Mutating an antibody Fv against FixK

The binder covered a mixed surface of strands, helices and loops on the transcriptional regulator FixK from Chryseobacterium, where charged side chains lay among hydrophobic ones. All structures and effects described here were computed, and none was confirmed by experiment.

Target sequence, possibly a single domain: MIIEEALVSFGAEIKEYKAGEIIFREGEFSTFYYQIKEGQIKLNNYTEDGKEFIQNIFSNGHSFGESLLFVDRPYPMNATAIKDSYILRLPKSNFFKSDQGKPGSLPECLSVYGRKNVL

Starting Fv: VH: QVQLVQSGAEVKKPGASVKVSCKASGYTLIDYYINWVRQAPGQGLEWMGNIDPYDGKTNYNEKFKNRVTMTRDTSTSTVYMELSSLRSEDTAVYYCARMEAGYFDYWGQGTLVTVSS VL: DIVMTQSPDSLAVSLGERATINCKSSQSLLNKLLNLLYLTWYQQKPGQPPKLLIYWASTRASGVPDRFSGSGSGTDFTLTISSLQAEDVAVYYCQNTVQLPYTFGGGTKVEIK

The two are predicted to dock like this:
Amino acid sequence: MIIEEALVSFGAEIKEYKAGEIIFREGEFSTFYYQIKEGQIKLNNYTEDGKEFIQNIFSNGHSFGESLLFVDRPYPMNATAIKDSYILRLPKSNFFKSDQGKPGSLPECLSVYGRKNVL
Amino acid sequence: QVQLVQSGAEVKKPGASVKVSCKASGYTLIDYYINWVRQAPGQGLEWMGNIDPYDGKTNYNEKFKNRVTMTRDTSTSTVYMELSSLRSEDTAVYYCARMEAGYFDYWGQGTLVTVSS
Amino acid sequence: DIVMTQSPDSLAVSLGERATINCKSSQSLLNKLLNLLYLTWYQQKPGQPPKLLIYWASTRASGVPDRFSGSGSGTDFTLTISSLQAEDVAVYYCQNTVQLPYTFGGGTKVEIK
């Protein structure tokens, strides 16, 4: 997770998602860094017969899907709001602009705090 | 080098519709909300609504909710605003603007729509 | 809806003198989630789109001269031009973006006396 003031300084905005709304879908390529300001997010898939599998549930302060920012691969699962949630999102290009030779860049902040290798 | 380039001026009759385009360049369209603002001659600024080009979700000013539709075409980096059932009081310059964290940092050049009765 | 009220409607100021524009909102413009004031100032010259001047109440946009400053809190905001220049003749608008709909003030026309 990244300090919210840093995210805002690089242009992060808050977007509200109602319970059940999808933040990103399986098969999409990463476009934003996402971090939960307030709320609860599940990472989920569906089987061919429509059964839901939930891999993770995250709450306030946690990032999700950020590992895909560093690779050119699509999301392997959906991110869905469990309840009404306020999500900080930062365009991928702005996330990496912070990395232009400066200590304390947003990518470096993630590595220092030991972010998960899983979406 | 961020630019928002809008379609040209339009003259319409009452009851018609108008569709204004706003083409983004110098950045990735889906990264930012696009807002639409209009300005009648000699008047102030009026927010009409916005669209998130990432997912197509819209918010409309209630004043226009039944007459306005905002869409996007990500393959051409373009958003559109369509206003229907035009009246003479809809004569205005229409602007698109990109939203950063709580403010509009880049504006299109404006599109004059004239509704003559 | 948040009502944005600007004063004065027009202002005539001698070159090199201070111009002061006020904006009052009917509700707080504090974004409580980010602890930032979502109040923006725009400059608009005849025949041109609005141009960003000040955001988050007091942060100067890139390329905006130091003579422009914004201040205020909660519901009362001020745009100050410390030493008016000829190119500052324009209409100035404040804007709420703390909640929908995003509302503008009525504008303040600044002219040289």

HC and LC mark the binder's heavy and light chains, numbered sequentially along each chain and not by an antibody scheme. Each candidate was built on and compared with the reference, the best design up to that point, beginning with the starting Fv.

Candidate 1. HC Y33->Q + HC D52->S replaced a CDR-H1 tyrosine resting on target E13 and a CDR-H2 aspartate salt-bridged to target K15 and R89. The pair was predicted to diminish binding severely and was dropped. No reliable complex emerged. Losing the aspartate's charge was a plausible cause, but the two mutations could not be separated.

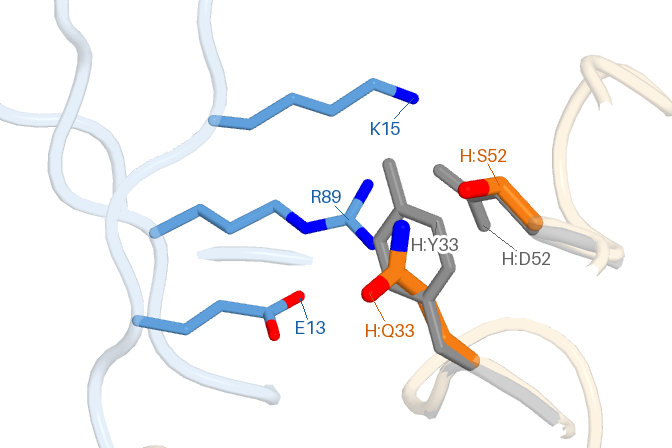
HC Y33->Q + HC D52->S laid onto the reference pose near target E13, K15 and R89, with old side chains gray, new ones orange and target residues blue. Here and below, any dashes link polar atoms that lie close in one sampled model; the text goes by what most predictions agree on, which may be fewer bonds.

Candidate 2. HC Y33->A + LC L34->F removed the ring against target E13 and enlarged a CDR-L1 leucine touching target V8 and I14. This was expected to hurt badly. The Fv had no dependable placement, so lost packing, added bulk or both could have been responsible.

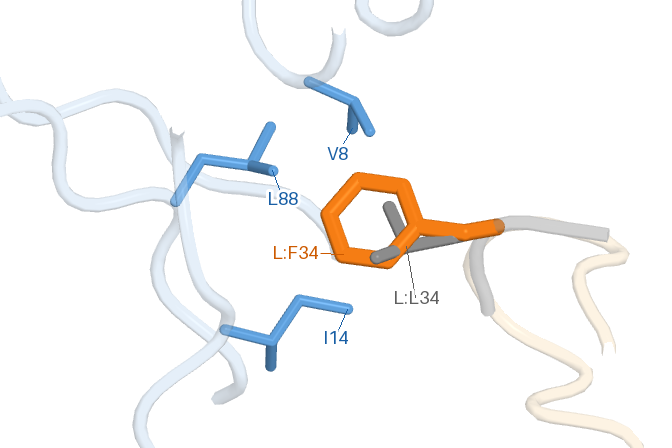
LC L34->F with target V8, I14 and L88.

Candidate 3. HC D52->V changed only the aspartate paired with target K15 and R89. Predicted binding diminished sharply, and the binding mode became uncertain. Valine is similar in size but cannot balance positive charges, which suggested that the carboxylate anchored this part of the interface.

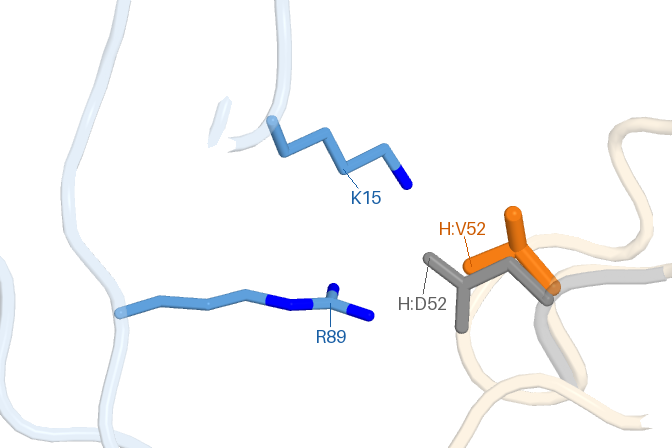
HC D52->V laid onto the reference pose near target K15 and R89.

Candidate 4. LC L33->P + LC L34->R altered adjacent leucines. LC L33 lay against target I14, K37, E38 and Y86, with a backbone hydrogen bond to K37, while LC L34 covered target V8 and I14. The combination was expected to hurt greatly and gave no trustworthy pose. Proline restricts the backbone and arginine brings charge to a hydrophobic patch, so either might have been at fault.

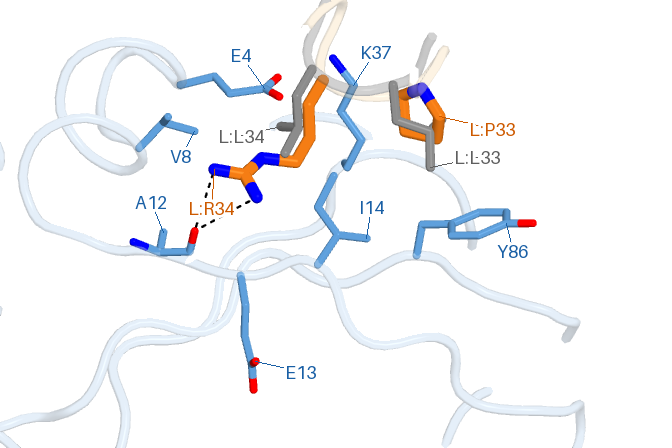
LC L33->P + LC L34->R with target E4, V8, A12, E13, I14, K37 and Y86.

Candidate 5. HC D31->S shortened and neutralized a CDR-H1 residue lying on target P91. It was predicted to boost binding greatly and became the reference. Serine touched the same proline, so the contacts did not explain the gain. Perhaps the aspartate had been shedding water without finding a charged partner.

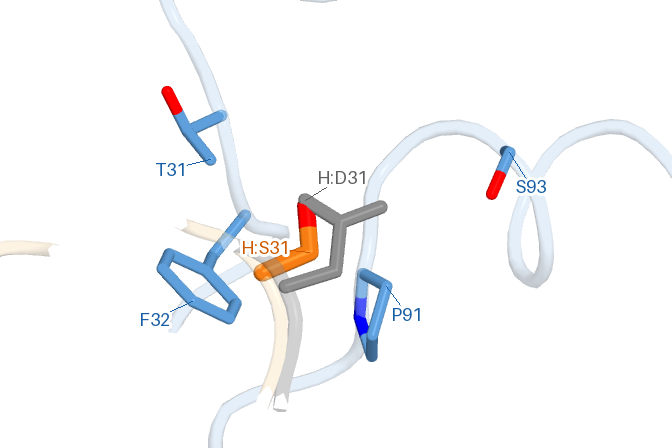
HC D31->S with target T31, F32, P91 and S93.

Candidate 6. HC Y32->I replaced a tyrosine that, in the new reference, leaned on target P91 and hydrogen-bonded to target N94. The mutation was expected to hurt and was set aside. Isoleucine held no lasting contact with the target, probably because it lacked the tyrosine's reach and hydroxyl group.

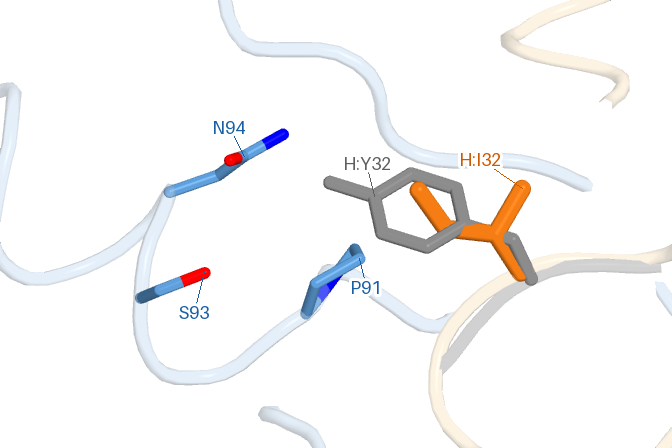
HC Y32->I with target P91, S93 and N94.

Candidate 7. HC S31->Q lengthened the neutral side chain on target P91. Predicted binding was essentially unchanged, and serine stayed. Glutamine kept the proline contact and hydrogen-bonded to the side chain and backbone of target S93. Such bonds may only have replaced those made with water. The position appeared to accept short or long neutral polar residues.

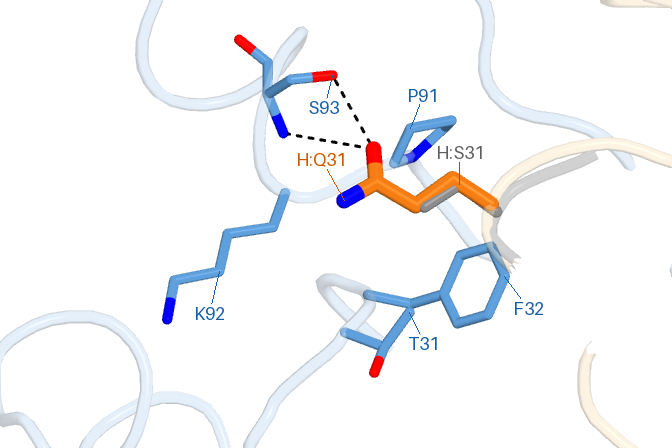
HC S31->Q with target T31, F32, P91, K92 and S93.

Candidate 8. HC Y32->T + HC Y33->H exchanged the tyrosine on target P91 and N94 and its neighbor on target E13. Together they were predicted to diminish binding. HC H33 hydrogen-bonded to target E13, but HC T32 made no steady contact and HC A101 left target G11. The disengaged threonine echoed candidate 6, although the histidine's own effect remained unknown.

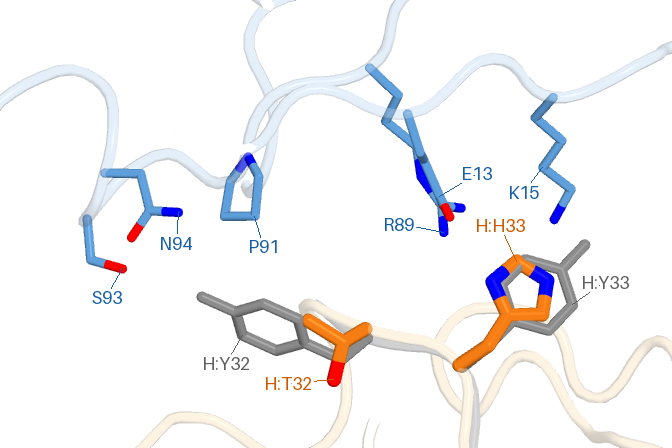
HC Y32->T + HC Y33->H with target E13, K15, R89, P91, S93 and N94.

Candidate 9. LC L33->A trimmed the leucine that sat against target I14, K37 and Y86 and bonded to K37 through its backbone. This was expected to hurt, and leucine was retained. Alanine only grazed target E4, I14 and K37, while HC E100 gained a hydrogen bond to target N94. That bond apparently could not make up for the leucine's lost contacts.

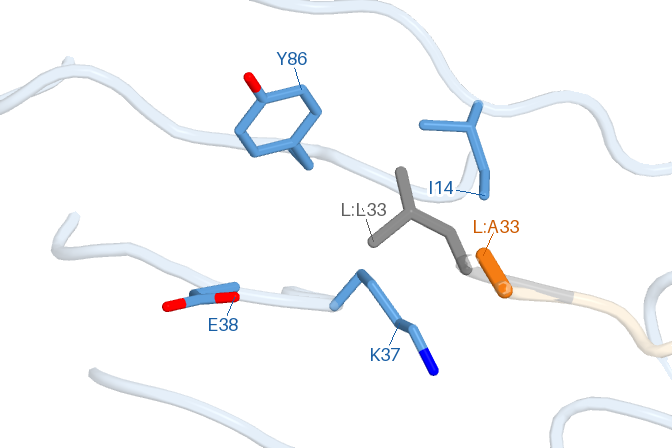
LC L33->A with target I14, K37, E38 and Y86.

Candidate 10. HC M99->R + HC E100->T changed two CDR-H3 residues, a methionine with no persistent target contact and a glutamate resting on target G11. The pair was expected to help and was carried into the reference. HC R99 lay along target E13 and formed a salt bridge with it, while HC T100 only brushed target G11 and E13. The backbone of HC G102 also hydrogen-bonded to target E13, and HC Y33 lost its contact there. A more positive loop probably suited this acidic residue, though neither mutation could yet be credited alone.

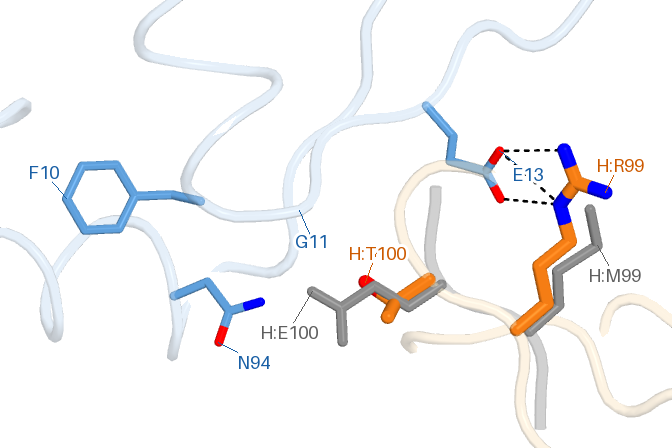
HC M99->R + HC E100->T with target F10, G11, E13 and N94.

Candidate 11. HC I30->K put a charge in place of a CDR-H1 isoleucine touching target T31. It was expected neither to help nor to hurt and was not adopted. Lysine merely skimmed target T31 and F32, suggesting that the original packing contributed little.

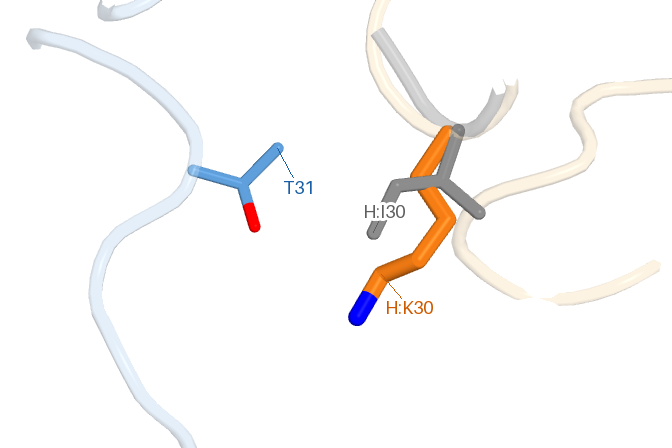
HC I30->K with target T31.

Candidate 12. HC Y32->L + LC L34->F replaced the tyrosine on target P91 and N94 and the leucine on target V8 and I14. Binding was predicted to diminish steeply. HC L32 kept the proline contact but lost the hydrogen bond. LC F34 touched target V8 and L88 instead of V8 and I14, and LC L33 lost both its backbone bond to target K37 and its packing on Y86. The larger ring may have displaced CDR-L1, but its share of the damage was not isolated.

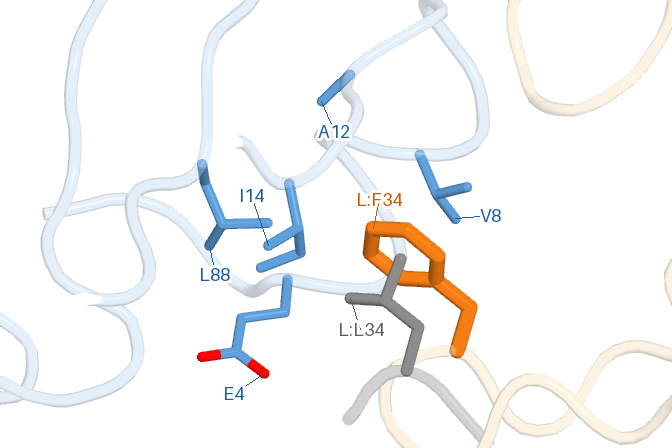
LC L34->F with target E4, V8, A12, I14 and L88.

Candidate 13. HC R99->V removed the arginine packed against and salt-bridged to target E13. The change was expected to hurt, so arginine remained. The short, uncharged valine scarcely reached the glutamate. Because HC T100 was still present, this indicated that the arginine made a contribution of its own.

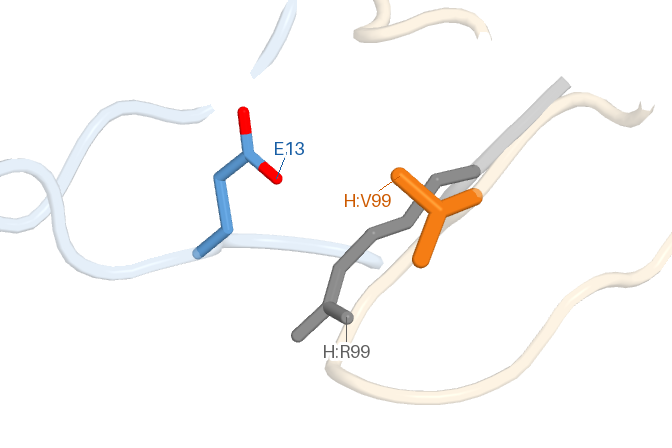
HC R99->V with target E13.

Candidate 14. HC S31->R + HC D52->G altered the serine on target P91 and the aspartate bridging target K15 and R89. A large loss of binding was predicted, with no credible arrangement of the complex. Removing the aspartate could have sufficed, as in candidate 3, so little was learned about arginine at HC position 31.

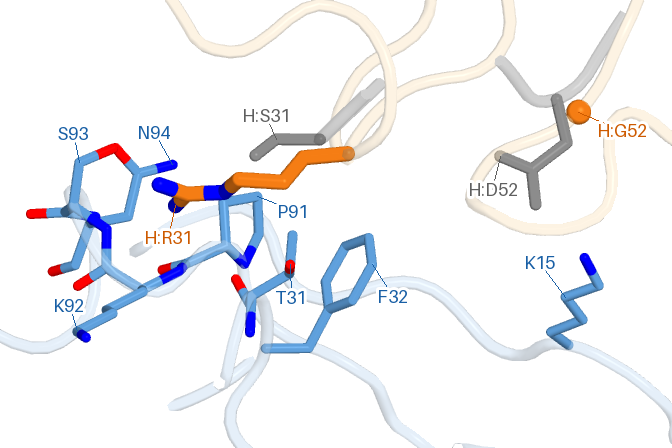
HC S31->R + HC D52->G laid onto the reference pose near target K15, T31, F32, P91, K92, S93 and N94.

Candidate 15. HC K57->R swapped the CDR-H2 lysine salt-bridged to target E21 for another basic residue. Predicted binding held about level, and lysine was kept. Arginine preserved the salt bridge and also pressed against target K15, where repulsion between like charges may have offset the added packing.

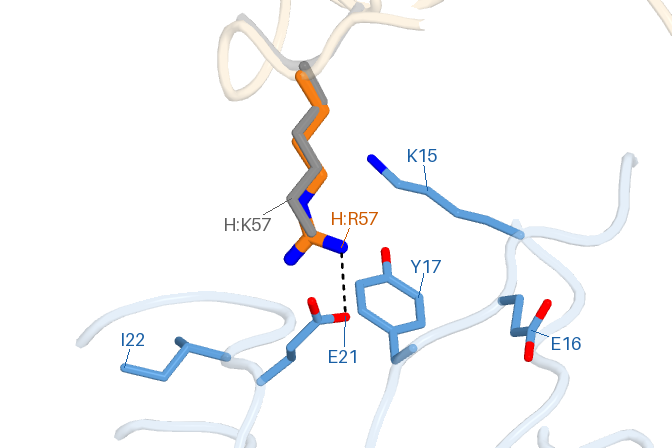
HC K57->R with target K15, E16, Y17, E21 and I22.

Candidate 16. HC D52->Y placed an aromatic ring where the aspartate met target K15 and R89. It was expected to hurt severely and left the pose unresolved. Small, branched and aromatic replacements had now all given this result, pointing to the missing negative charge more than to size.

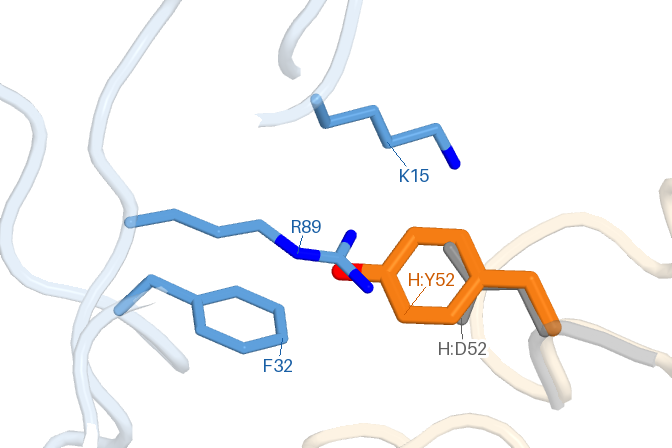
HC D52->Y laid onto the reference pose near target K15, F32 and R89.

Candidate 17. HC R99->K exchanged the arginine paired with target E13 for lysine. This made no appreciable difference to predicted binding, and the reference stood. Lysine kept the packing and the salt bridge, and HC T100 gained a hydrogen bond to the backbone of target G11. Set beside valine, this suggested that a long, positive side chain was what mattered.

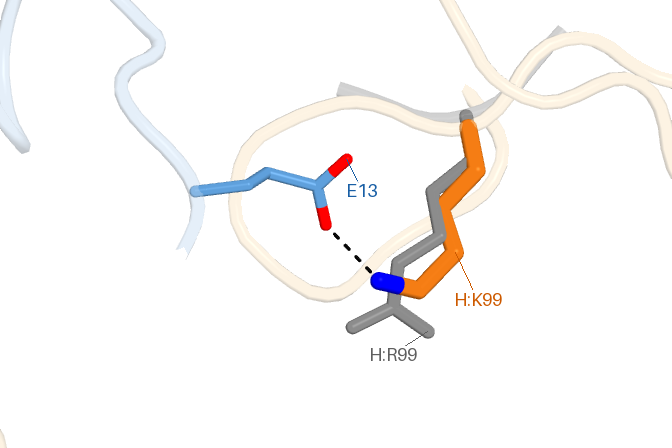
HC R99->K with target E13.

The best design overall was candidate 10, carrying HC D31->S + HC M99->R + HC E100->T. It had a confidently modelled interface and was predicted to bind far better than the starting Fv.

Final Fv: VH: QVQLVQSGAEVKKPGASVKVSCKASGYTLISYYINWVRQAPGQGLEWMGNIDPYDGKTNYNEKFKNRVTMTRDTSTSTVYMELSSLRSEDTAVYYCARRTAGYFDYWGQGTLVTVSS VL: DIVMTQSPDSLAVSLGERATINCKSSQSLLNKLLNLLYLTWYQQKPGQPPKLLIYWASTRASGVPDRFSGSGSGTDFTLTISSLQAEDVAVYYCQNTVQLPYTFGGGTKVEIK

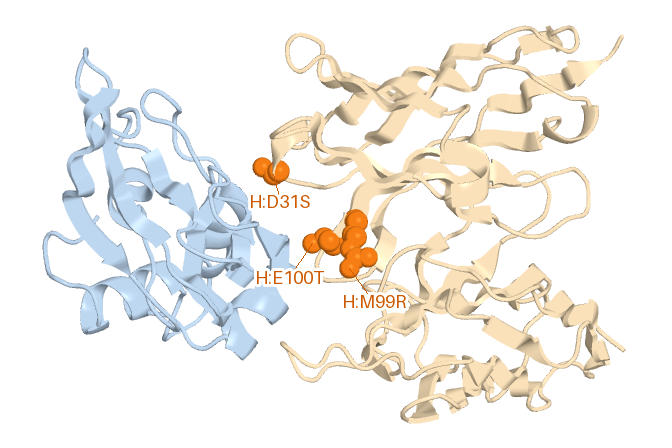
The whole final complex, with the target pale blue, the binder pale orange and side chains that differ from the start as orange spheres.

Against this target, the predictions favored matching charges: aspartate at HC 52 for target K15 and R89, and arginine or lysine at HC 99 for target E13. Either basic residue served at HC 57 opposite target E21. Near target P91 and N94, they favored tyrosine at HC 32 and a neutral polar residue, serine or glutamine, at HC 31. Leucine was preferred to alanine at LC 33, against target I14, K37 and Y86.

Leucine at LC 34, on target V8 and I14, was the cautious choice, although it was never mutated alone. HC Y54, HC D55 and LC W56 also contacted the target but went untested, while HC 30 tolerated lysine. The predictions argued against neutralizing HC 52, restoring aspartate at HC 31, replacing the tyrosine at HC 32, or shortening the side chains at HC 99 and LC 33 to small hydrophobic ones.